# Tuning a minibinder against a hydrogenase maturation protease

The target is a hydrogenase maturation protease from a Euryarchaeota archaeon, or possibly one domain of it. The site combines a helical face with the neighboring loops.

Target sequence: MICMSRKKLLVLGIGNPILSDDAVGILAAREIRNRNIPGVDVEELSASGIEVMEVMLDREKVVIVDAIMLPDGHPGDVFILREEDFLKTVHASSPHGINLPTAIALGRQTAPGRMPGEIVFIAMQVENIDTFSETLSPRIESKITGLVDTVEGELRKGSNK

Starting binder, 81 residues: PSKEEMAEAIQEGIDEAEELIKQVDKDHPYYELAKKTLDLLKEALERFKKVKGERYKQMYKDIMDDIELLKALVKAAIAQQ

Computed backbone of the complex, before any changes:
């Protein structure tokens, strides 16, 4: 049987590429794809809760990349949150954060053996998600490579060769 | 369907989710997540009422999908109790 097995590592970029800084997760995911990192799948989603759960199935580790808008955050700051942290404290701070923790929780209740053992949320503080634009704000654009490097670093943690 | 009718449908979905959450044990691992998600959906309804332009139709679809996702989580939690 020829089977196209899912890779064990997934980068999931979430956002909307026509709403300025709301594209940052999508654009970071695209750059991870362009780096051609072995063993890594990349998916881009505009925050459908069911699709988020489904793309995570049969992975060992998922790194979610998204925008965040904390009231006291500084544009360009990068936050790395483990699953337990973002389920409890920060899902409300992303424009797509209502359904991410809920979809993960649903998957763990209904398909526990197929959900990844590790889920990490990497988010960049942004400043404009309401403008129809295919361009990032200048400050966010200047920092996106640092975000991508952070994502790649997370993918390499725990790797033993 | 009018924007007002959409707001009424969202409110009805929120009310249904709230009643389901009352059936979840308060010490269930996902009880607090469900409560926070419900509060966020209530805030989303208030933003929906204030939005101008044609974006309200997509907001409606997104909010209703999120309500159904929350209801699915809560029903699964109830079934495991």

The binder meets the site with helices 2 and 3. Its Thr37 and Asp66 hydrogen-bond to target Thr102 and Asn99 respectively, while its Leu69 and Leu73 lie against the target helix carrying Thr102. Below, target residues are labelled as such, and all others are the binder's.

Every structure and outcome here is computed, with no affinity measurement behind it.

## 1. p.Glu54Arg/p.Gln58Met/p.Asp66Asn

These helix 3 edits leave predicted binding about the same. Asn66 hydrogen-bonds to the backbone of target Asn99 and keeps the aspartate's contact with target Ile98. Met58 reaches target Phe132, and Arg55 gains a salt bridge to target Asp130, though Arg54 finds no steady partner. The added contacts bring no clear benefit, so the starting design stays.

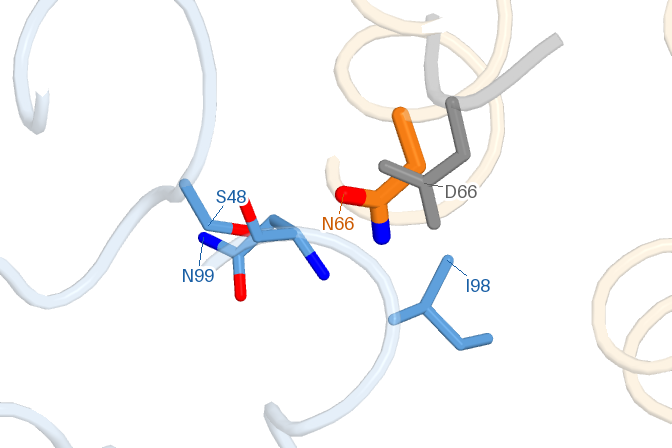
Binder p.Asp66Asn beside target Ser48, Ile98 and Asn99, with the old side chain gray, the new one orange and target residues blue. Dashes in these pictures mark polar contacts in a single prediction; a bond that most other predictions lack is treated as absent in the text.

## 2. p.Asp66Asn/p.Ala77Val

Predicted binding is much stronger. Asn66 behaves as in mutant 1, while Val77 rests against target Gln109, which alanine only grazed. Valine's extra carbons plausibly fill a gap there. Since Asn66 also appeared without a gain, Val77 is the likelier contributor, but neither edit is tested alone. Both carry forward into the best design so far.

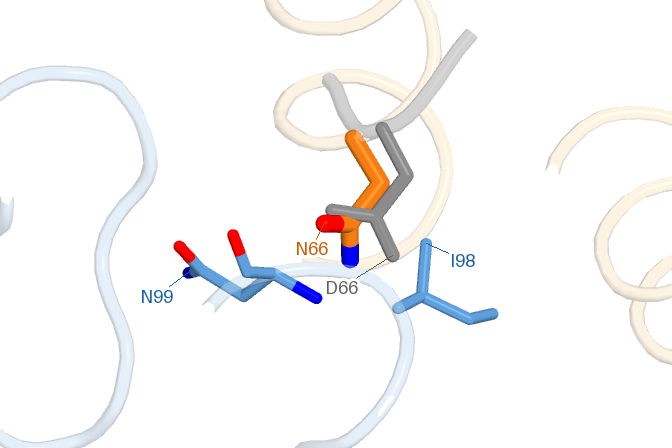
Binder p.Asp66Asn beside target Ile98 and Asn99.

## 3. p.Arg55Ile/p.Ala72Ile/p.Ala76Gly

This mutant is a far poorer predicted binder. Ile55 trades arginine's contact with target Phe132 for target Leu19 and Asp130, and Ile72 meets target Leu106 just as alanine did. Gly76 may loosen helix 3, since glycine favors flexibility. Val77 loses target Gln109, and Thr37 loses its hydrogen bond to target Thr102. The edits are dropped.

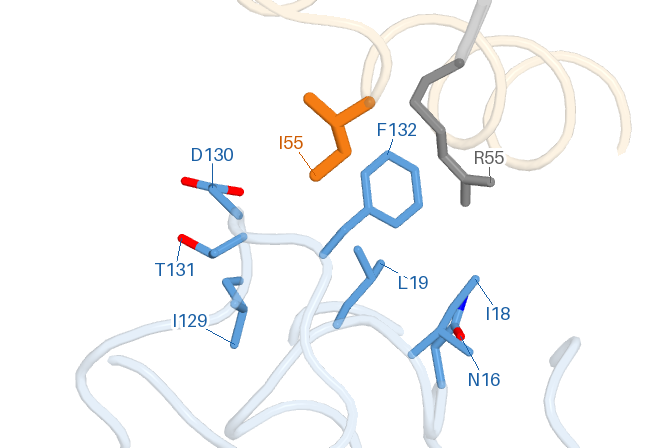
Binder p.Arg55Ile near target Leu19, Asp130 and Phe132.

## 4. p.Leu69Lys/p.Leu70Trp/p.Ala76Gln

The result is a large predicted loss, with no reliable placement of the binder. Leu69 had nestled among target Gly49, Asn99, Thr102 and Ala103, where burying a lysine's charge would probably be costly. Trp70 and Gln76 also add bulk at positions that only skimmed the target, so the cause remains uncertain. Nothing is kept.

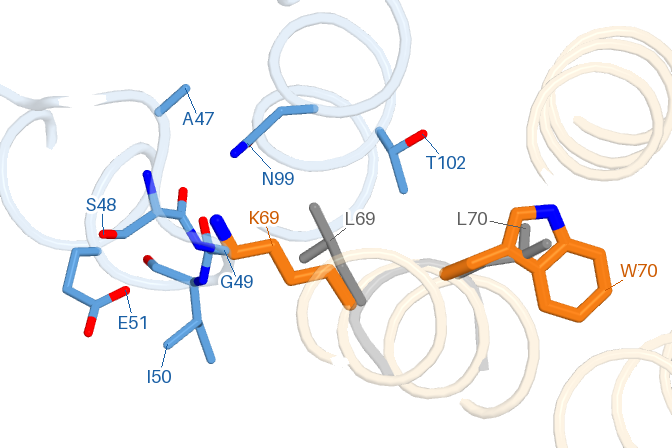
Binder p.Leu69Lys/p.Leu70Trp overlaid on the earlier pose, near target Gly49, Asn99 and Thr102.

## 5. p.Lys36Arg/p.Asn66Asp/p.Leu70Lys

The modelled interaction gets much weaker. Arg36 gives up lysine's contact with target His91. Asp66 still touches target Asn99 but lacks asparagine's side-chain donor, and the backbone hydrogen bond disappears. Lys70 only brushes the target, and Thr37 loses its bonds to target His91 and Thr102. The best design so far stands.

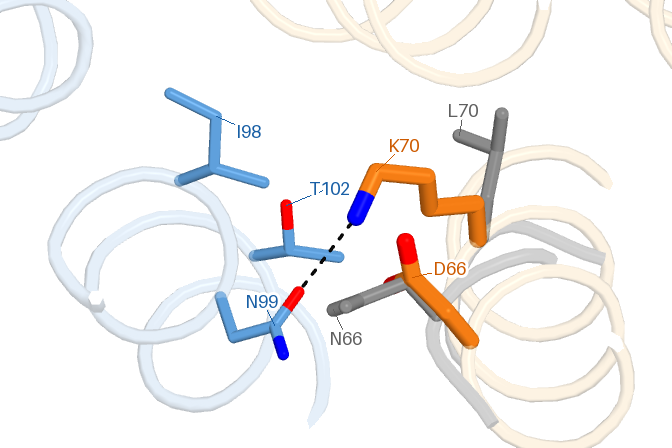
Binder p.Asn66Asp/p.Leu70Lys beside target Ile98, Asn99 and Thr102.

## 6. p.Tyr30Trp/p.Leu69Phe/p.Gln80Asp

This combination comes out far behind in the prediction, without a dependable binding geometry. Phenylalanine's rigid ring may not fit the space Leu69 occupied. However, Trp30 also enlarges the residue facing target Ala105, and Asp80 shortens the one that hydrogen-bonded to target Gln109. Any could contribute, and all are discarded.

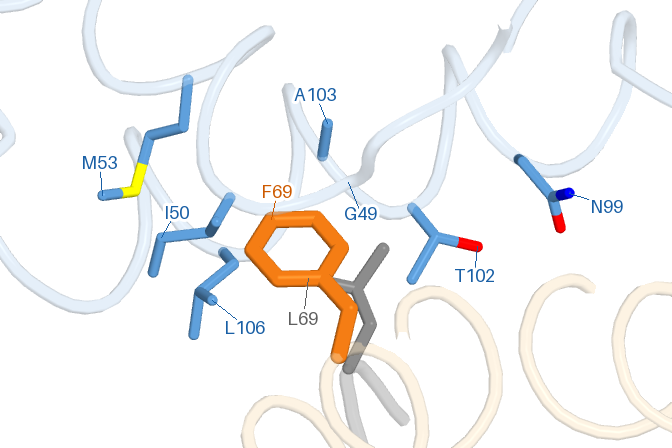
Binder p.Leu69Phe among target Gly49, Asn99, Thr102, Ala103 and Leu106.

## 7. p.Tyr30His/p.Asn66His/p.Gln80Asn

Predicted binding is far weaker. His30 keeps tyrosine's contact with target Ala105, and His66 hydrogen-bonds to target Asn99 and the backbone of target Ile98. But Asn80, one carbon shorter than glutamine, loses the hydrogen bonds to target Gln109. Val77 slips off that residue too, and Leu73 leaves target Leu106. The end of helix 3 seems to lose its grip, and the mutant is set aside.

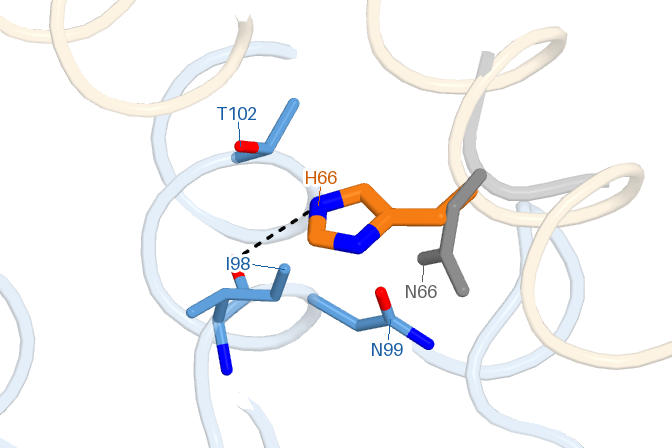
Binder p.Asn66His beside target Ile98, Asn99 and Thr102.

## 8. p.Arg55Asp/p.Leu70Gly/p.Val77Ser

Here the prediction shows a large loss. Asp55 abandons target Phe132 and places a negative charge in the region of target Asp130. Ser77 replaces valine's packing against target Gln109 with a hydrogen bond. Position 70 hardly touches the target either way, so any harm from glycine may come through the binder's own fold. None of these carries forward.

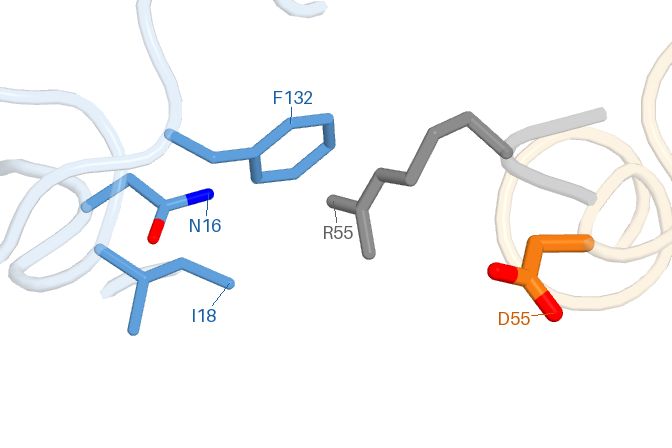
Binder p.Arg55Asp near target Asn16, Ile18 and Phe132.

## 9. p.Tyr30Asn/p.Glu54Arg/p.Gln58Met

This mutant is a better predicted binder. On helix 2, Asn30 exchanges tyrosine's contact with target Ala105 for a hydrogen bond to target Gln109. Met58 gives hydrophobic contact with target Leu19 and Phe132, which glutamine lacked. Arg55 again pairs with target Asp130, while Arg54 has no steady contact.

The edits at 54 and 58 brought no net gain in mutant 1, which hints at Asn30, but Val77 is now present too. All three join the best design so far.

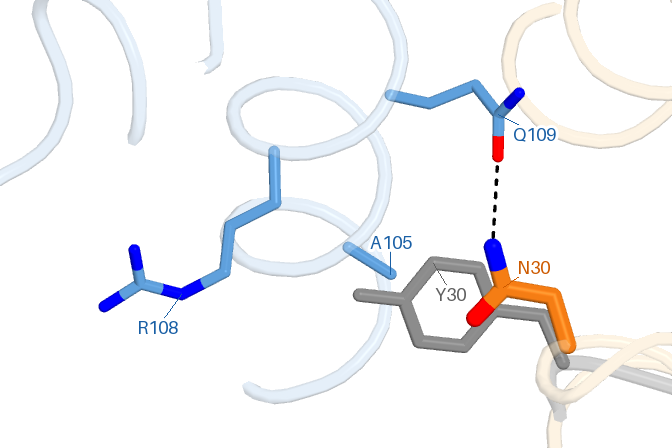
Binder p.Tyr30Asn beside target Ala105, Arg108 and Gln109.

## 10. p.Asn66Tyr/p.Ala76Gln

The pair falls far behind in the prediction, and no trustworthy complex emerges. Tyrosine may be unable to reproduce Asn66's close fit against target Ile98 and Asn99. Gln76 is also suspect, since mutant 4 contained it and likewise had no settled position. Both are dropped.

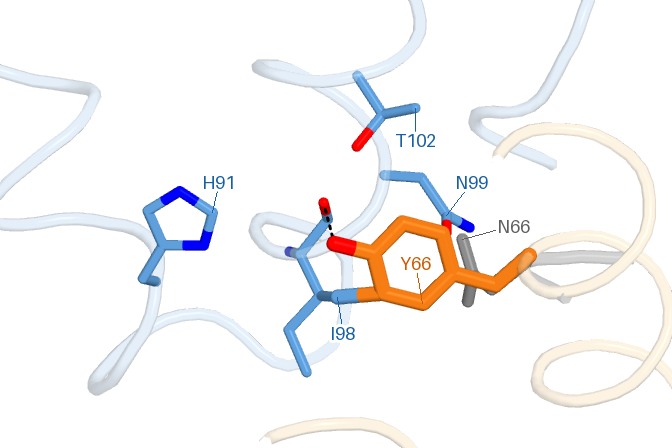
Binder p.Asn66Tyr near target His91, Ile98, Asn99 and Thr102.

## 11. p.Leu33Tyr/p.Leu40Ser/p.Leu69Ile

Predicted binding is weaker. Tyr33 keeps target Pro101 and hydrogen-bonds to target Thr102, while Thr37 loses its bonds to target Thr102 and His91. Ser40 swaps leucine's packing on target His91, Ala92 and Ile98 for a hydrogen bond to that histidine. Ile69 stays seated, losing target Asn99 but reaching target Ile50 and Leu106. The new contacts apparently do not repay those lost, and the edits are left behind.

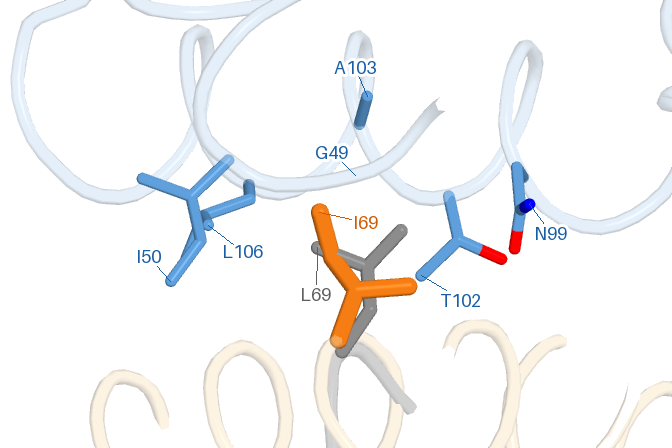
Binder p.Leu69Ile among target Gly49, Ile50, Asn99, Thr102, Ala103 and Leu106.

## 12. p.Leu33Asn/p.Leu70Phe

The modelled interaction weakens sharply. Leu33 covered target Leu87 and Pro101, a nonpolar patch with which polar Asn33 makes no lasting contact. Phe70 engages target Thr102 as little as leucine did. Thr37 again loses its hydrogen bonds, suggesting that helix 2 sits less well. Neither edit is kept.

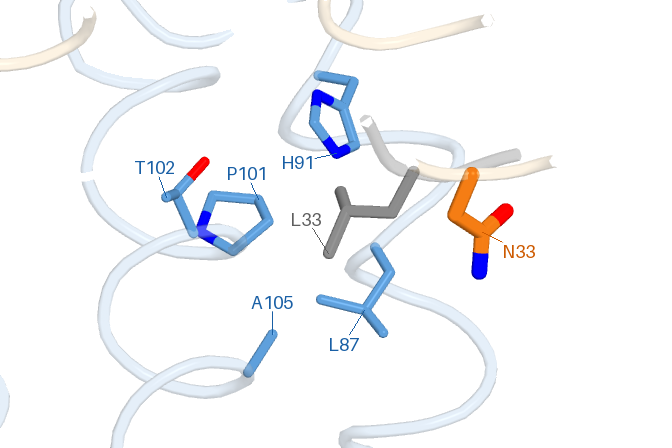
Binder p.Leu33Asn near target Leu87, His91, Pro101 and Thr102.

## 13. p.Asp62Thr/p.Leu69Glu

This is a much poorer predicted binder, with no credible docked arrangement. Asp62 had no steady target contact, so suspicion falls mainly on Glu69. Like lysine earlier, it brings a charge to a spot that seems to suit a compact hydrophobic side chain. The best design so far is unchanged.

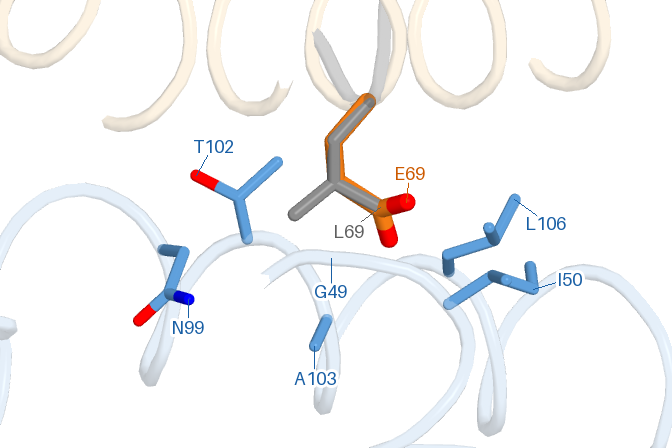
Binder p.Leu69Glu overlaid on the earlier pose, among target Gly49, Ile50, Asn99, Thr102 and Ala103.

## 14. p.Leu40Asp/p.Ile63Thr/p.Asp65Gly

These edits give a predicted gain. Asp40 gives up leucine's contacts with target Ala92 and Ile98, but both touches and hydrogen-bonds to target His91. Ser40 also bonded there in a weaker predicted binder, so that bond alone is no guarantee. Position 63 stays off the interface.

Gly65 removes the side chain that lay against target Ser48, possibly letting that loop approach. Asp62 now hydrogen-bonds to the backbone of target Ser48, and Asn66 adds bonds to target Ser48 and the backbone of target Gly97. The three carry forward together as the best design so far.

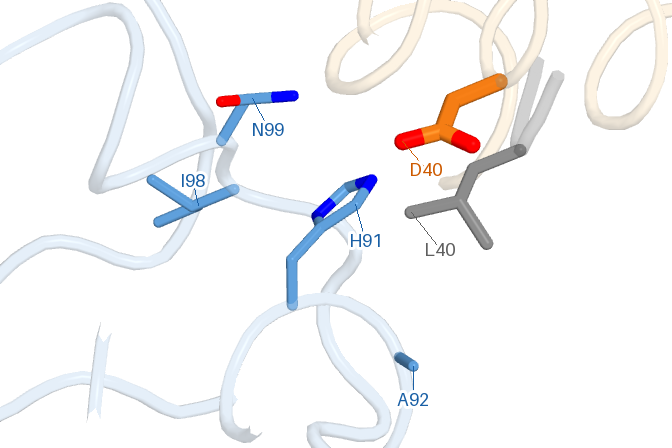
Binder p.Leu40Asp beside target His91, Ala92, Ile98 and Asn99.

## 15. p.Asn30Gln/p.Arg54Glu/p.Asp62Glu

The mutant comes out behind in the prediction. Gln30 loses the hydrogen bond to target Gln109, and Glu62 loses the one to the backbone of target Ser48. Each keeps its chemistry but adds a carbon, suggesting that reach matters. Glu54 gives up only a faint touch on target Phe132. These edits are not adopted.

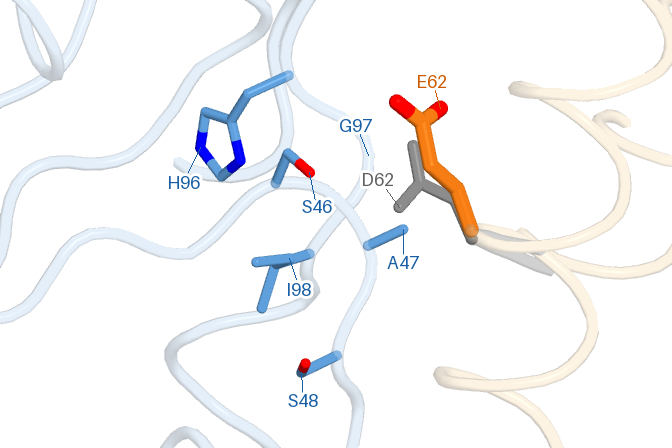
Binder p.Asp62Glu near target Ser48, His96 and Gly97.

## What this target wants from a binder

The best design overall is mutant 14, a far better predicted binder than the start, with a confidently modelled interface. It carries p.Tyr30Asn/p.Leu40Asp/p.Glu54Arg/p.Gln58Met/p.Ile63Thr/p.Asp65Gly/p.Asp66Asn/p.Ala77Val.

Final sequence: PSKEEMAEAIQEGIDEAEELIKQVDKDHPNYELAKKTLDDLKEALERFKKVKGRRYKMMYKDTMGNIELLKALVKAVIAQQ

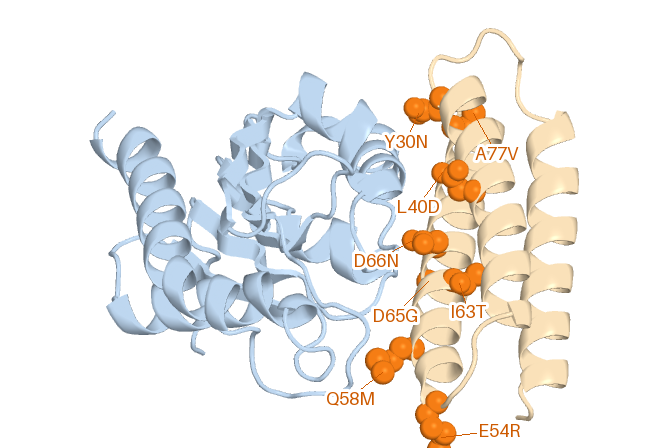
The final complex, with the target pale blue, the binder pale orange and side chains that differ from the start as orange spheres.

The predictions favor an aliphatic center: Leu69 against target Gly49, Ile50 and Ala103, Leu73 along the target helix, and Leu33 on target Pro101. Around target Gln109, they favor valine at 77 for packing, with Asn30 and Gln80 supplying hydrogen bonds.

Toward the loops, they favor short polar side chains: Asp40 at target His91, Asp62 at target Ser48, and Asn66 linking target Ser48, Gly97 and Asn99, with glycine beside it at 65. At the edge, Arg55 pairs with target Asp130 and Met58 covers target Leu19. Thr37's bond to target Thr102 looks worth preserving, since every mutant that loses it falls behind.

The predictions disfavor charge or an aromatic ring at 69, rings at 66, shorter residues at 80, and replacing Leu70 or Ala76 despite their slight target contact. Because every edit comes with others, these preferences are inferences from combinations.